Student: How does a binder grip a site where greasy side chains lie among positive charges and hydrogen-bonding groups? That is the problem posed by the UPF0102 protein SAMN02745206_00389 from Syntrophobacteraceae.

The target sequence is: MIKFPSGALTMAPRPLESDEDFNLPGRRGRMADDRKKTGRESEAAAEDYLRRQGLRVLDRNVRCALGELDLVAQDGQQVVFVEVRSHRSRRWGRAQESVTFAKRKKIVQLALWYLKSRSLQGVSVRFDVVVVHWNEGRPDVSWIPNAFDADGAV

The starting minibinder, 79 residues long, is: NWRIRIVRRLMRIVDRIWDRILAGYDRRFEELMRLKRELGGGSDEVDRQLERLGESFTTFVDIYFAIMRFLKDLLARLQ

Predicted structure:
């Protein structure tokens, strides 16, 4: 039997502008590549951070037809599903820490799939968010344990 | 407490059936991802089939949650 602990949600503000001022011919595809690099770098920073906090990382970038789980970790007896968010703007800090209802539902569905596919029934689970703010190429990591629960997702 | 035992047995049966269905979805997903790699990632038909598979899978997961929530609520009433 899967148990889902309780958590809290926060609201996120909307971005207003891009910081891209200069565009050279032949560089059009690099913006998409830069986002993929930033996502991977943010997940790596989150993984390193969580390991330093004593969590054991079980899996990363786990995919199925429902979508993808960013990180799966273990904290003692709990399996921890971690959503990694990243932002380039300092104005986006704490206001970007929330996870929408639709995204919460998707993560809970993915967690159920993961637990069944690994035969991990009956384990205690938790849903965390890690926010990575890139400041002059340096990652500032904010960890939000128990960021949300499965209430309303089922 | 025979009613409670029946409901718990039903939950285990539902869970076993759902494991088989999930395994089928996992196999089909891997098949489509393999085909996508072989075609260089540019097939509109493979992408459509992946989208349909994801929609169907979401529906089956929703059904599973609904059934298990119903059985869980029934257990609570019998206690």

Tutor: The binder meets that mixed surface with two helices, and each step is compared with the current lead, initially this starting design. Every structure and effect here comes from prediction, not measurement.

Student: What does D15H do, in the binder's first helix?

Tutor: It is predicted to diminish binding. Binder Asp15 forms a salt bridge with target Lys116, which a mostly neutral histidine probably cannot replace. The variant has no reliable pose, so that explanation is an inference.

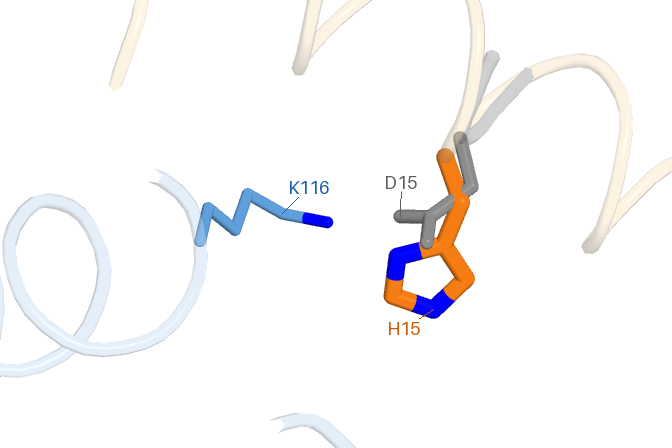
D15H is overlaid on the earlier pose, with the old side chain gray, the new one orange and target Lys116 blue. Throughout, dashed lines are the polar contacts of just the one model drawn; the discussion ignores those that don't recur across predictions.

Student: And D15S/F65W, which changes both helices?

Tutor: The pair ranks lower. Serine removes the charge facing target Lys116, while tryptophan enlarges binder Phe65, which rests against target Gln109, Leu112 and Val154. The new contacts are uncertain, and either substitution could be responsible.

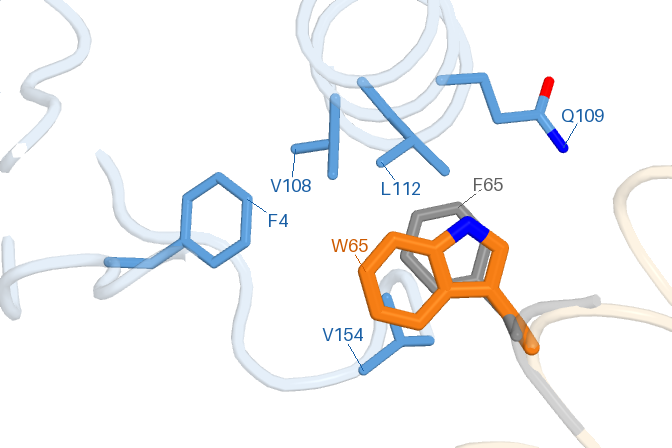
F65W is laid onto the earlier pose among target Phe4, Val108, Gln109, Leu112 and Val154.

Student: What about D15W alone?

Tutor: The modelled interaction gets weaker. Tryptophan offers a broad ring but no negative charge for target Lys116. Its placement is unclear, though the extra surface apparently does not repay the loss of the salt bridge.

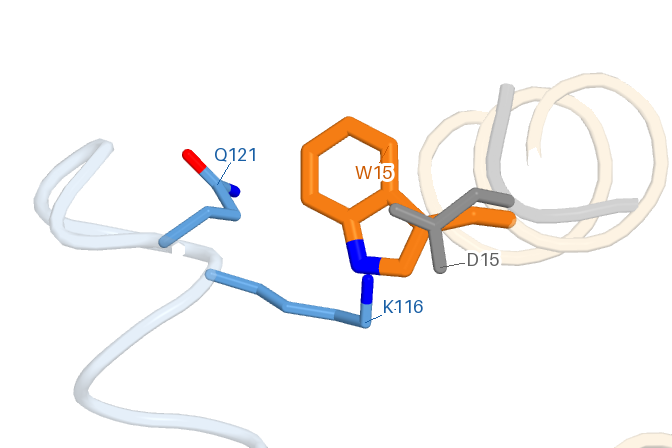
D15W appears on the earlier pose with target Lys116 and Gln121.

Student: How does D26M/F65Y fare?

Tutor: It underperforms in silico. Binder Asp26 hydrogen-bonds to target Trp113, a role methionine fills poorly, and tyrosine adds a hydroxyl to the ring beside target Leu112 and Val154. Both are plausible costs, but they cannot be separated, and the geometry is unresolved.

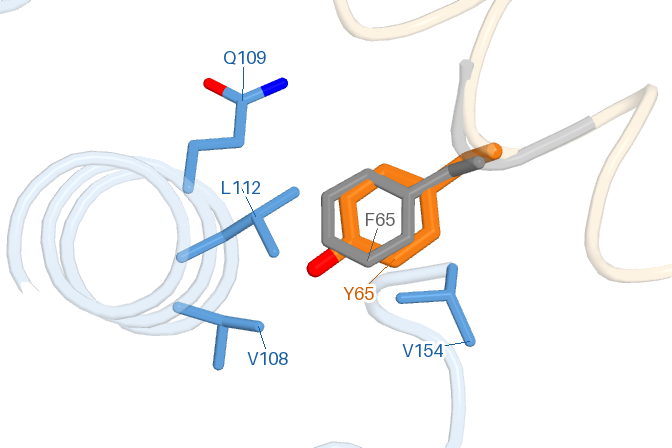
F65Y is superimposed on the earlier pose near target Val108, Gln109, Leu112 and Val154.

Student: What happens with D26T/F29Y?

Tutor: This is expected to be a weaker binder. Threonine may not reach target Trp113 as aspartate does, and tyrosine adds polarity to binder Phe29, which lies along target Arg63, Cys64 and Ala65. The pose is doubtful, and neither change can be singled out.

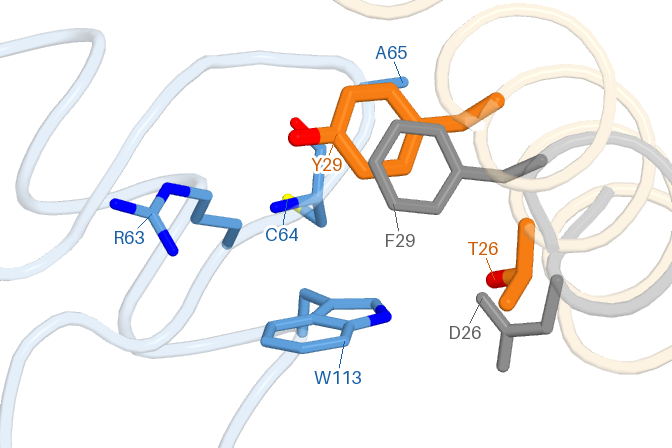
D26T/F29Y is shown with target Arg63, Cys64, Ala65 and Trp113.

Student: Does L53I, in the second helix, make a difference?

Tutor: The ranking is essentially unchanged, so the current lead stays. Binder Leu53 touches target Ala65, and the equally sized, equally greasy isoleucine might do the same, although its contacts cannot be assigned with confidence.

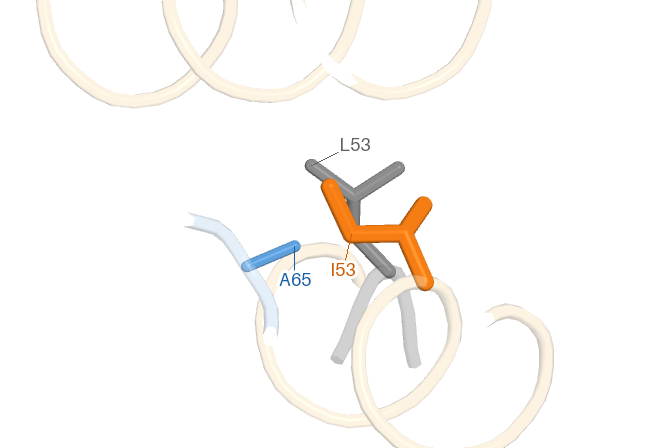
L53I is shown beside target Ala65.

Student: What about D62W?

Tutor: It ranks lower. Binder Asp62 makes a salt bridge to target Lys105 and a hydrogen bond to target Gln109. No dependable pose emerges for tryptophan, but a bulky ring may suit this polar spot poorly.

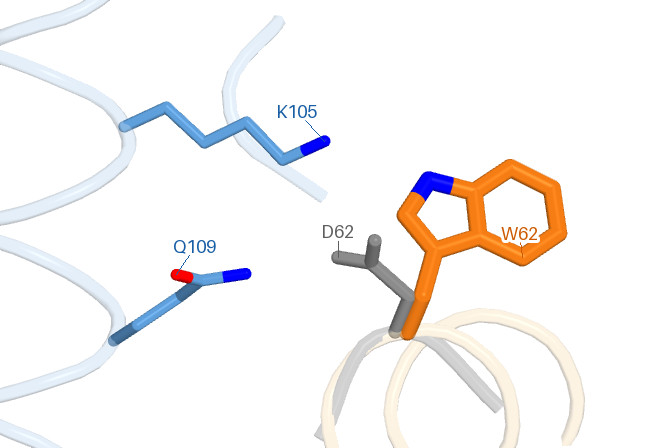
D62W is overlaid on the earlier pose with target Lys105 and Gln109.

Student: And D62S at the same position?

Tutor: It comes out about level and is not carried forward. The pose shifts, and serine keeps a hydrogen bond to target Gln109 without the salt bridge to Lys105. That suggests a small polar group can stand in for the charge here.

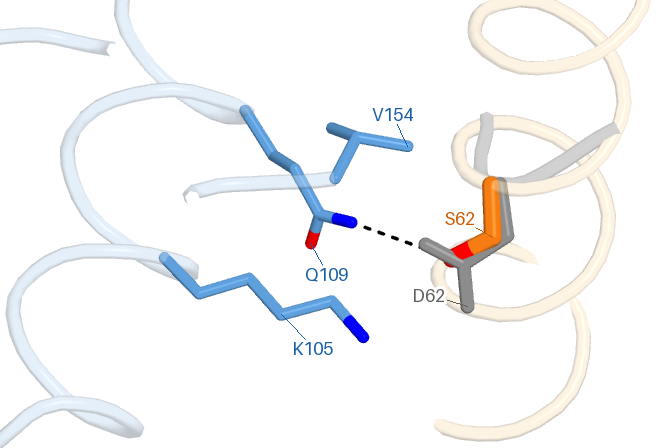
D62S appears with target Lys105, Gln109 and Val154.

Student: What does F29I/F65T do?

Tutor: It is predicted to diminish binding. The binder gives up the ring along target Arg63 to Ala65 and the ring against target Gln109, Leu112 and Val154. Smaller, branched side chains probably cover less surface, but their placement and separate effects are unknown.

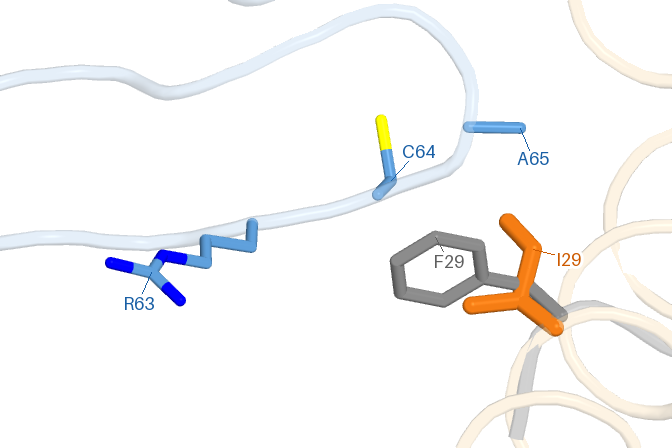
F29I is laid onto the earlier pose beside target Arg63, Cys64 and Ala65.

Student: How about L22E?

Tutor: The modelled interaction gets weaker. Binder Leu22 leans on target Lys116, whose charge sits at the end of a hydrocarbon stem. Glutamate cannot be placed reliably, but it may sacrifice nonpolar contact with that stem without reaching the charged tip.

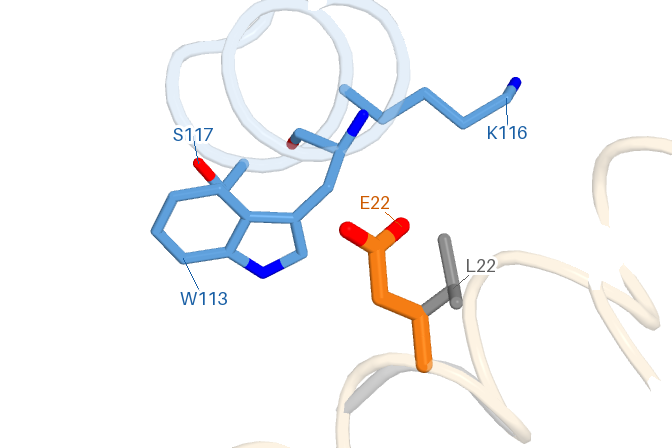
L22E appears on the earlier pose with target Trp113, Lys116 and Ser117.

Student: What comes of D62H?

Tutor: It underperforms in silico, with no trustworthy pose. Losing the salt bridge to target Lys105 seems an incomplete explanation, since serine loses it too. In this design, the larger histidine may be harder to accommodate beside target Gln109.

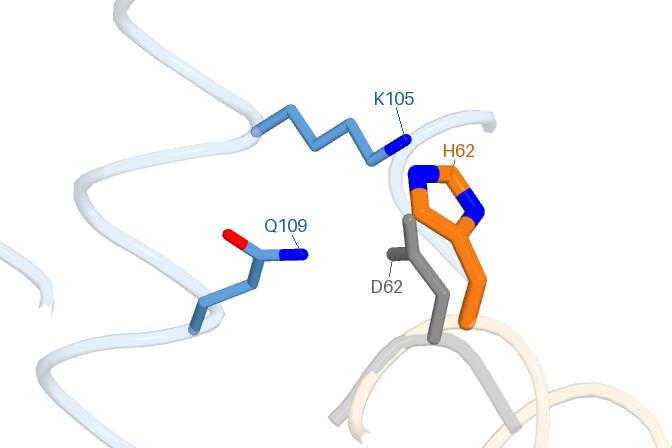
D62H is superimposed on the earlier pose near target Lys105 and Gln109.

Student: And G54W?

Tutor: That variant is expected to be a weaker binder. Binder Gly54 only grazes target Ala65. The new arrangement is uncertain, but a glycine this close to the target may leave too little room for tryptophan.

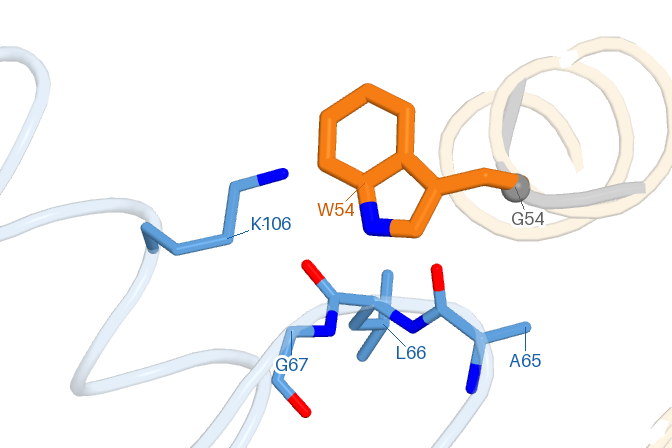
G54W is overlaid on the earlier pose among target Ala65, Leu66, Gly67 and Lys106.

Student: What does V61T do?

Tutor: It is predicted to boost binding and becomes the current lead. Binder Val61 contacts target Leu66 and Gln109, whereas threonine keeps only Gln109. Elsewhere, binder Asp15, Trp18 and Phe65 gain contact with target Met1, Lys116 and Phe4, respectively. Swapping a methyl for a hydroxyl may suit the polar glutamine, though no hydrogen bond from the threonine appears.

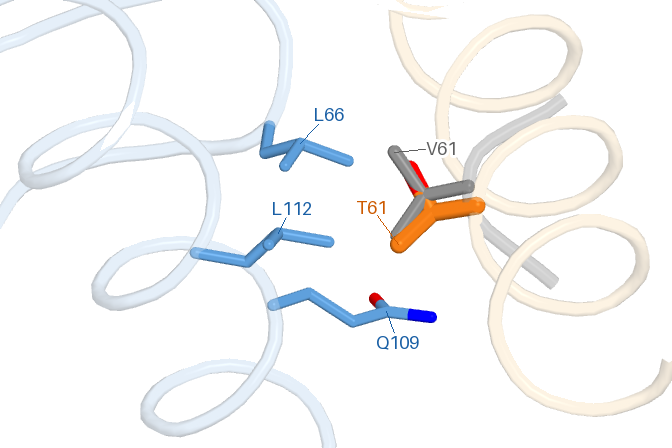
V61T is shown with target Leu66, Gln109 and Leu112.

Student: With Thr61 in the binder, how does D15L/L53Y fare?

Tutor: It ranks far lower. Leucine removes the aspartate that pairs with target Lys116 and touches Met1, while tyrosine adds bulk where binder Leu53 meets target Ala65. The result fits the earlier losses at position 15, but the pose is unresolved and tyrosine may share the blame.

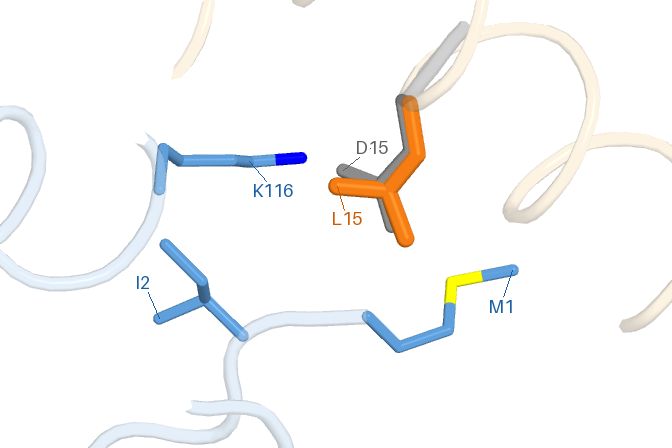
D15L is laid onto the earlier pose with target Met1, Ile2 and Lys116.

Student: What about F29L alone?

Tutor: The modelled interaction gets much weaker. Binder Phe29 spans target Arg63, Cys64 and Ala65, and with leucine the complex has no convincing arrangement. Being greasy is apparently not enough, as this stretch seems to need a broad, flat face.

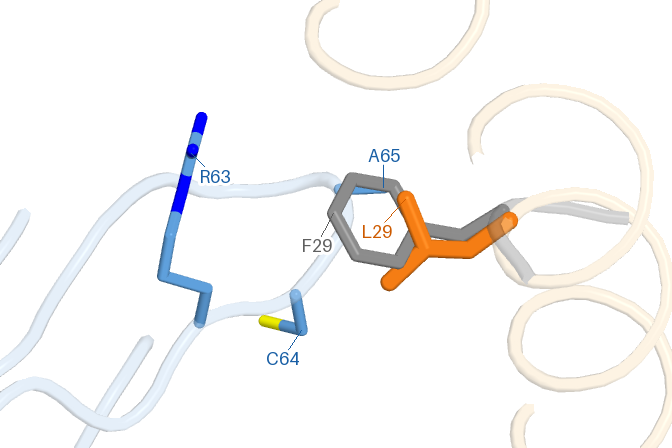
F29L appears on the earlier pose beside target Arg63, Cys64 and Ala65.

Student: And T58S?

Tutor: It outperforms the current lead in silico by a wide margin and replaces it. Binder Thr58 only brushes target Leu66, Lys106 and Gln109, whereas serine hydrogen-bonds to Gln109, including through backbone. Removing the methyl group may allow a closer, better-angled approach. Binder Asp15 meanwhile loses its contact with target Met1, which therefore looks dispensable.

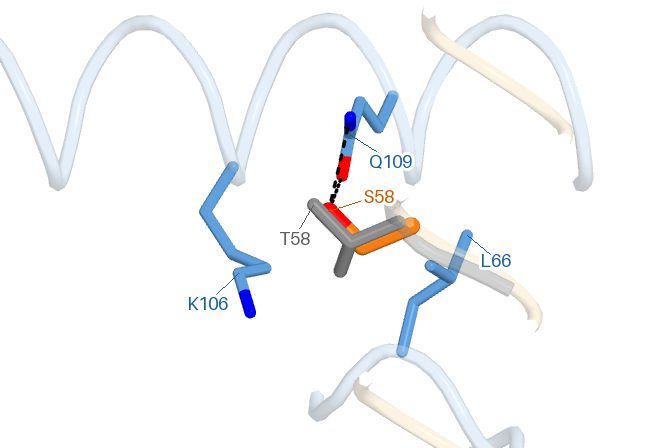
T58S is shown among target Leu66, Lys106 and Gln109.

Student: What happens when W18T/F57M is added to V61T/T58S?

Tutor: The design ranks higher, and both substitutions are kept. Binder Trp18 by now only skims target Leu112 and Lys116, while threonine settles against Lys116. Binder Phe57 contacts target Leu66 and Trp113, and methionine extends that to Cys64 and Ala65, perhaps because a flexible chain follows the surface better. Binder Leu22 loses a contact with target Trp113. Neither substitution is tested alone, so the credit belongs to the pair.

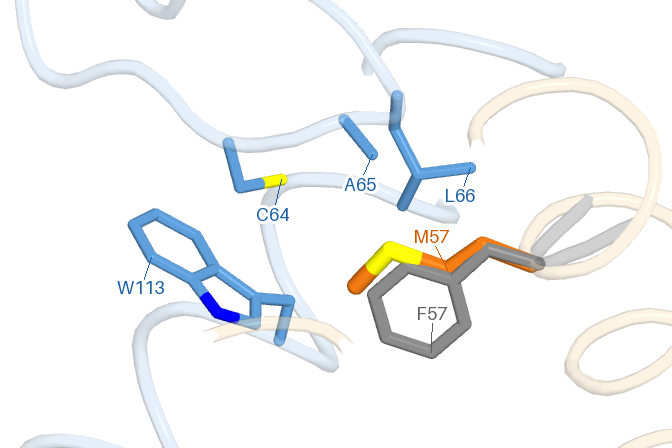
F57M appears with target Cys64, Ala65, Leu66 and Trp113.

Student: How does F29W compare with that design?

Tutor: Predicted binding holds about steady, so phenylalanine stays. Tryptophan covers the same target residues, Arg63, Cys64 and Ala65, consistent with a preference for an aromatic face. Binder Phe65 and Lys72 gain contact with target Phe4 and Met1, respectively, without evident benefit.

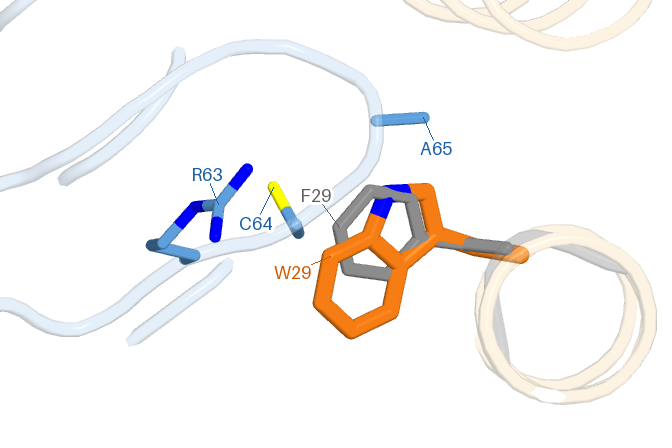
F29W is shown against target Arg63, Cys64 and Ala65.

Student: What does D62H do in the current lead?

Tutor: Here it ranks about the same, and aspartate is retained. Histidine gives up the salt bridge to target Lys105 and the hydrogen bond to Gln109, which it scarcely reaches. The same substitution ranks lower in the starting design, so context matters. Perhaps binder Ser58 now holds target Gln109 well enough to make position 62 less important.

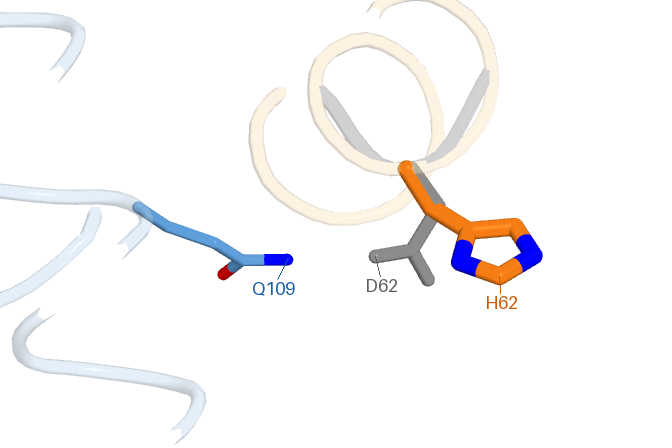
D62H is shown beside target Gln109, with the old binder laid onto the new pose.

Student: Which design ranks highest overall?

Tutor: The one carrying W18T/F57M/T58S/V61T. It is expected to be a far stronger binder than the start, and its interface is predicted with confidence.

Its sequence is: NWRIRIVRRLMRIVDRITDRILAGYDRRFEELMRLKRELGGGSDEVDRQLERLGESMSTFTDIYFAIMRFLKDLLARLQ

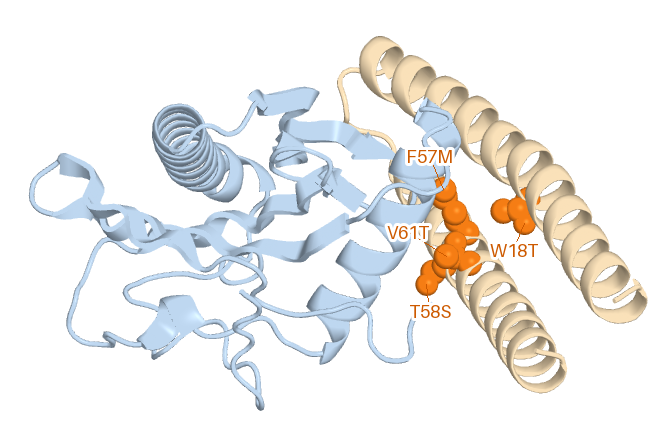
The whole complex shows the target in pale blue and the binder in pale orange, with the side chains of W18T/F57M/T58S/V61T as orange spheres.

Student: So what does this target want from a binder?

Tutor: Around target Lys116, the predictions favor both negative charge and packing. Binder Asp15 and Asp19 supply the salt bridges, while Thr18, Leu22 and Tyr64 lie against the lysine. Along target Arg63 to Leu66, they favor an aromatic ring at binder position 29, phenylalanine or tryptophan, beside nonpolar Leu53 and Met57.

At target Gln109, they favor small hydroxyl-bearing side chains, binder Ser58 and Thr61. Binder Asp62 also bonds there and pairs with target Lys105, though its charge looks negotiable. Binder Asp26 hydrogen-bonds to target Trp113, and binder Phe65 covers target Val108, Gln109, Leu112 and Val154. Both seem worth keeping, although they are only ever changed alongside another position.

The predictions argue against removing the acid at binder position 15, putting glutamate at 22, reducing the ring at 29 to leucine, or placing tryptophan at 54 or 62.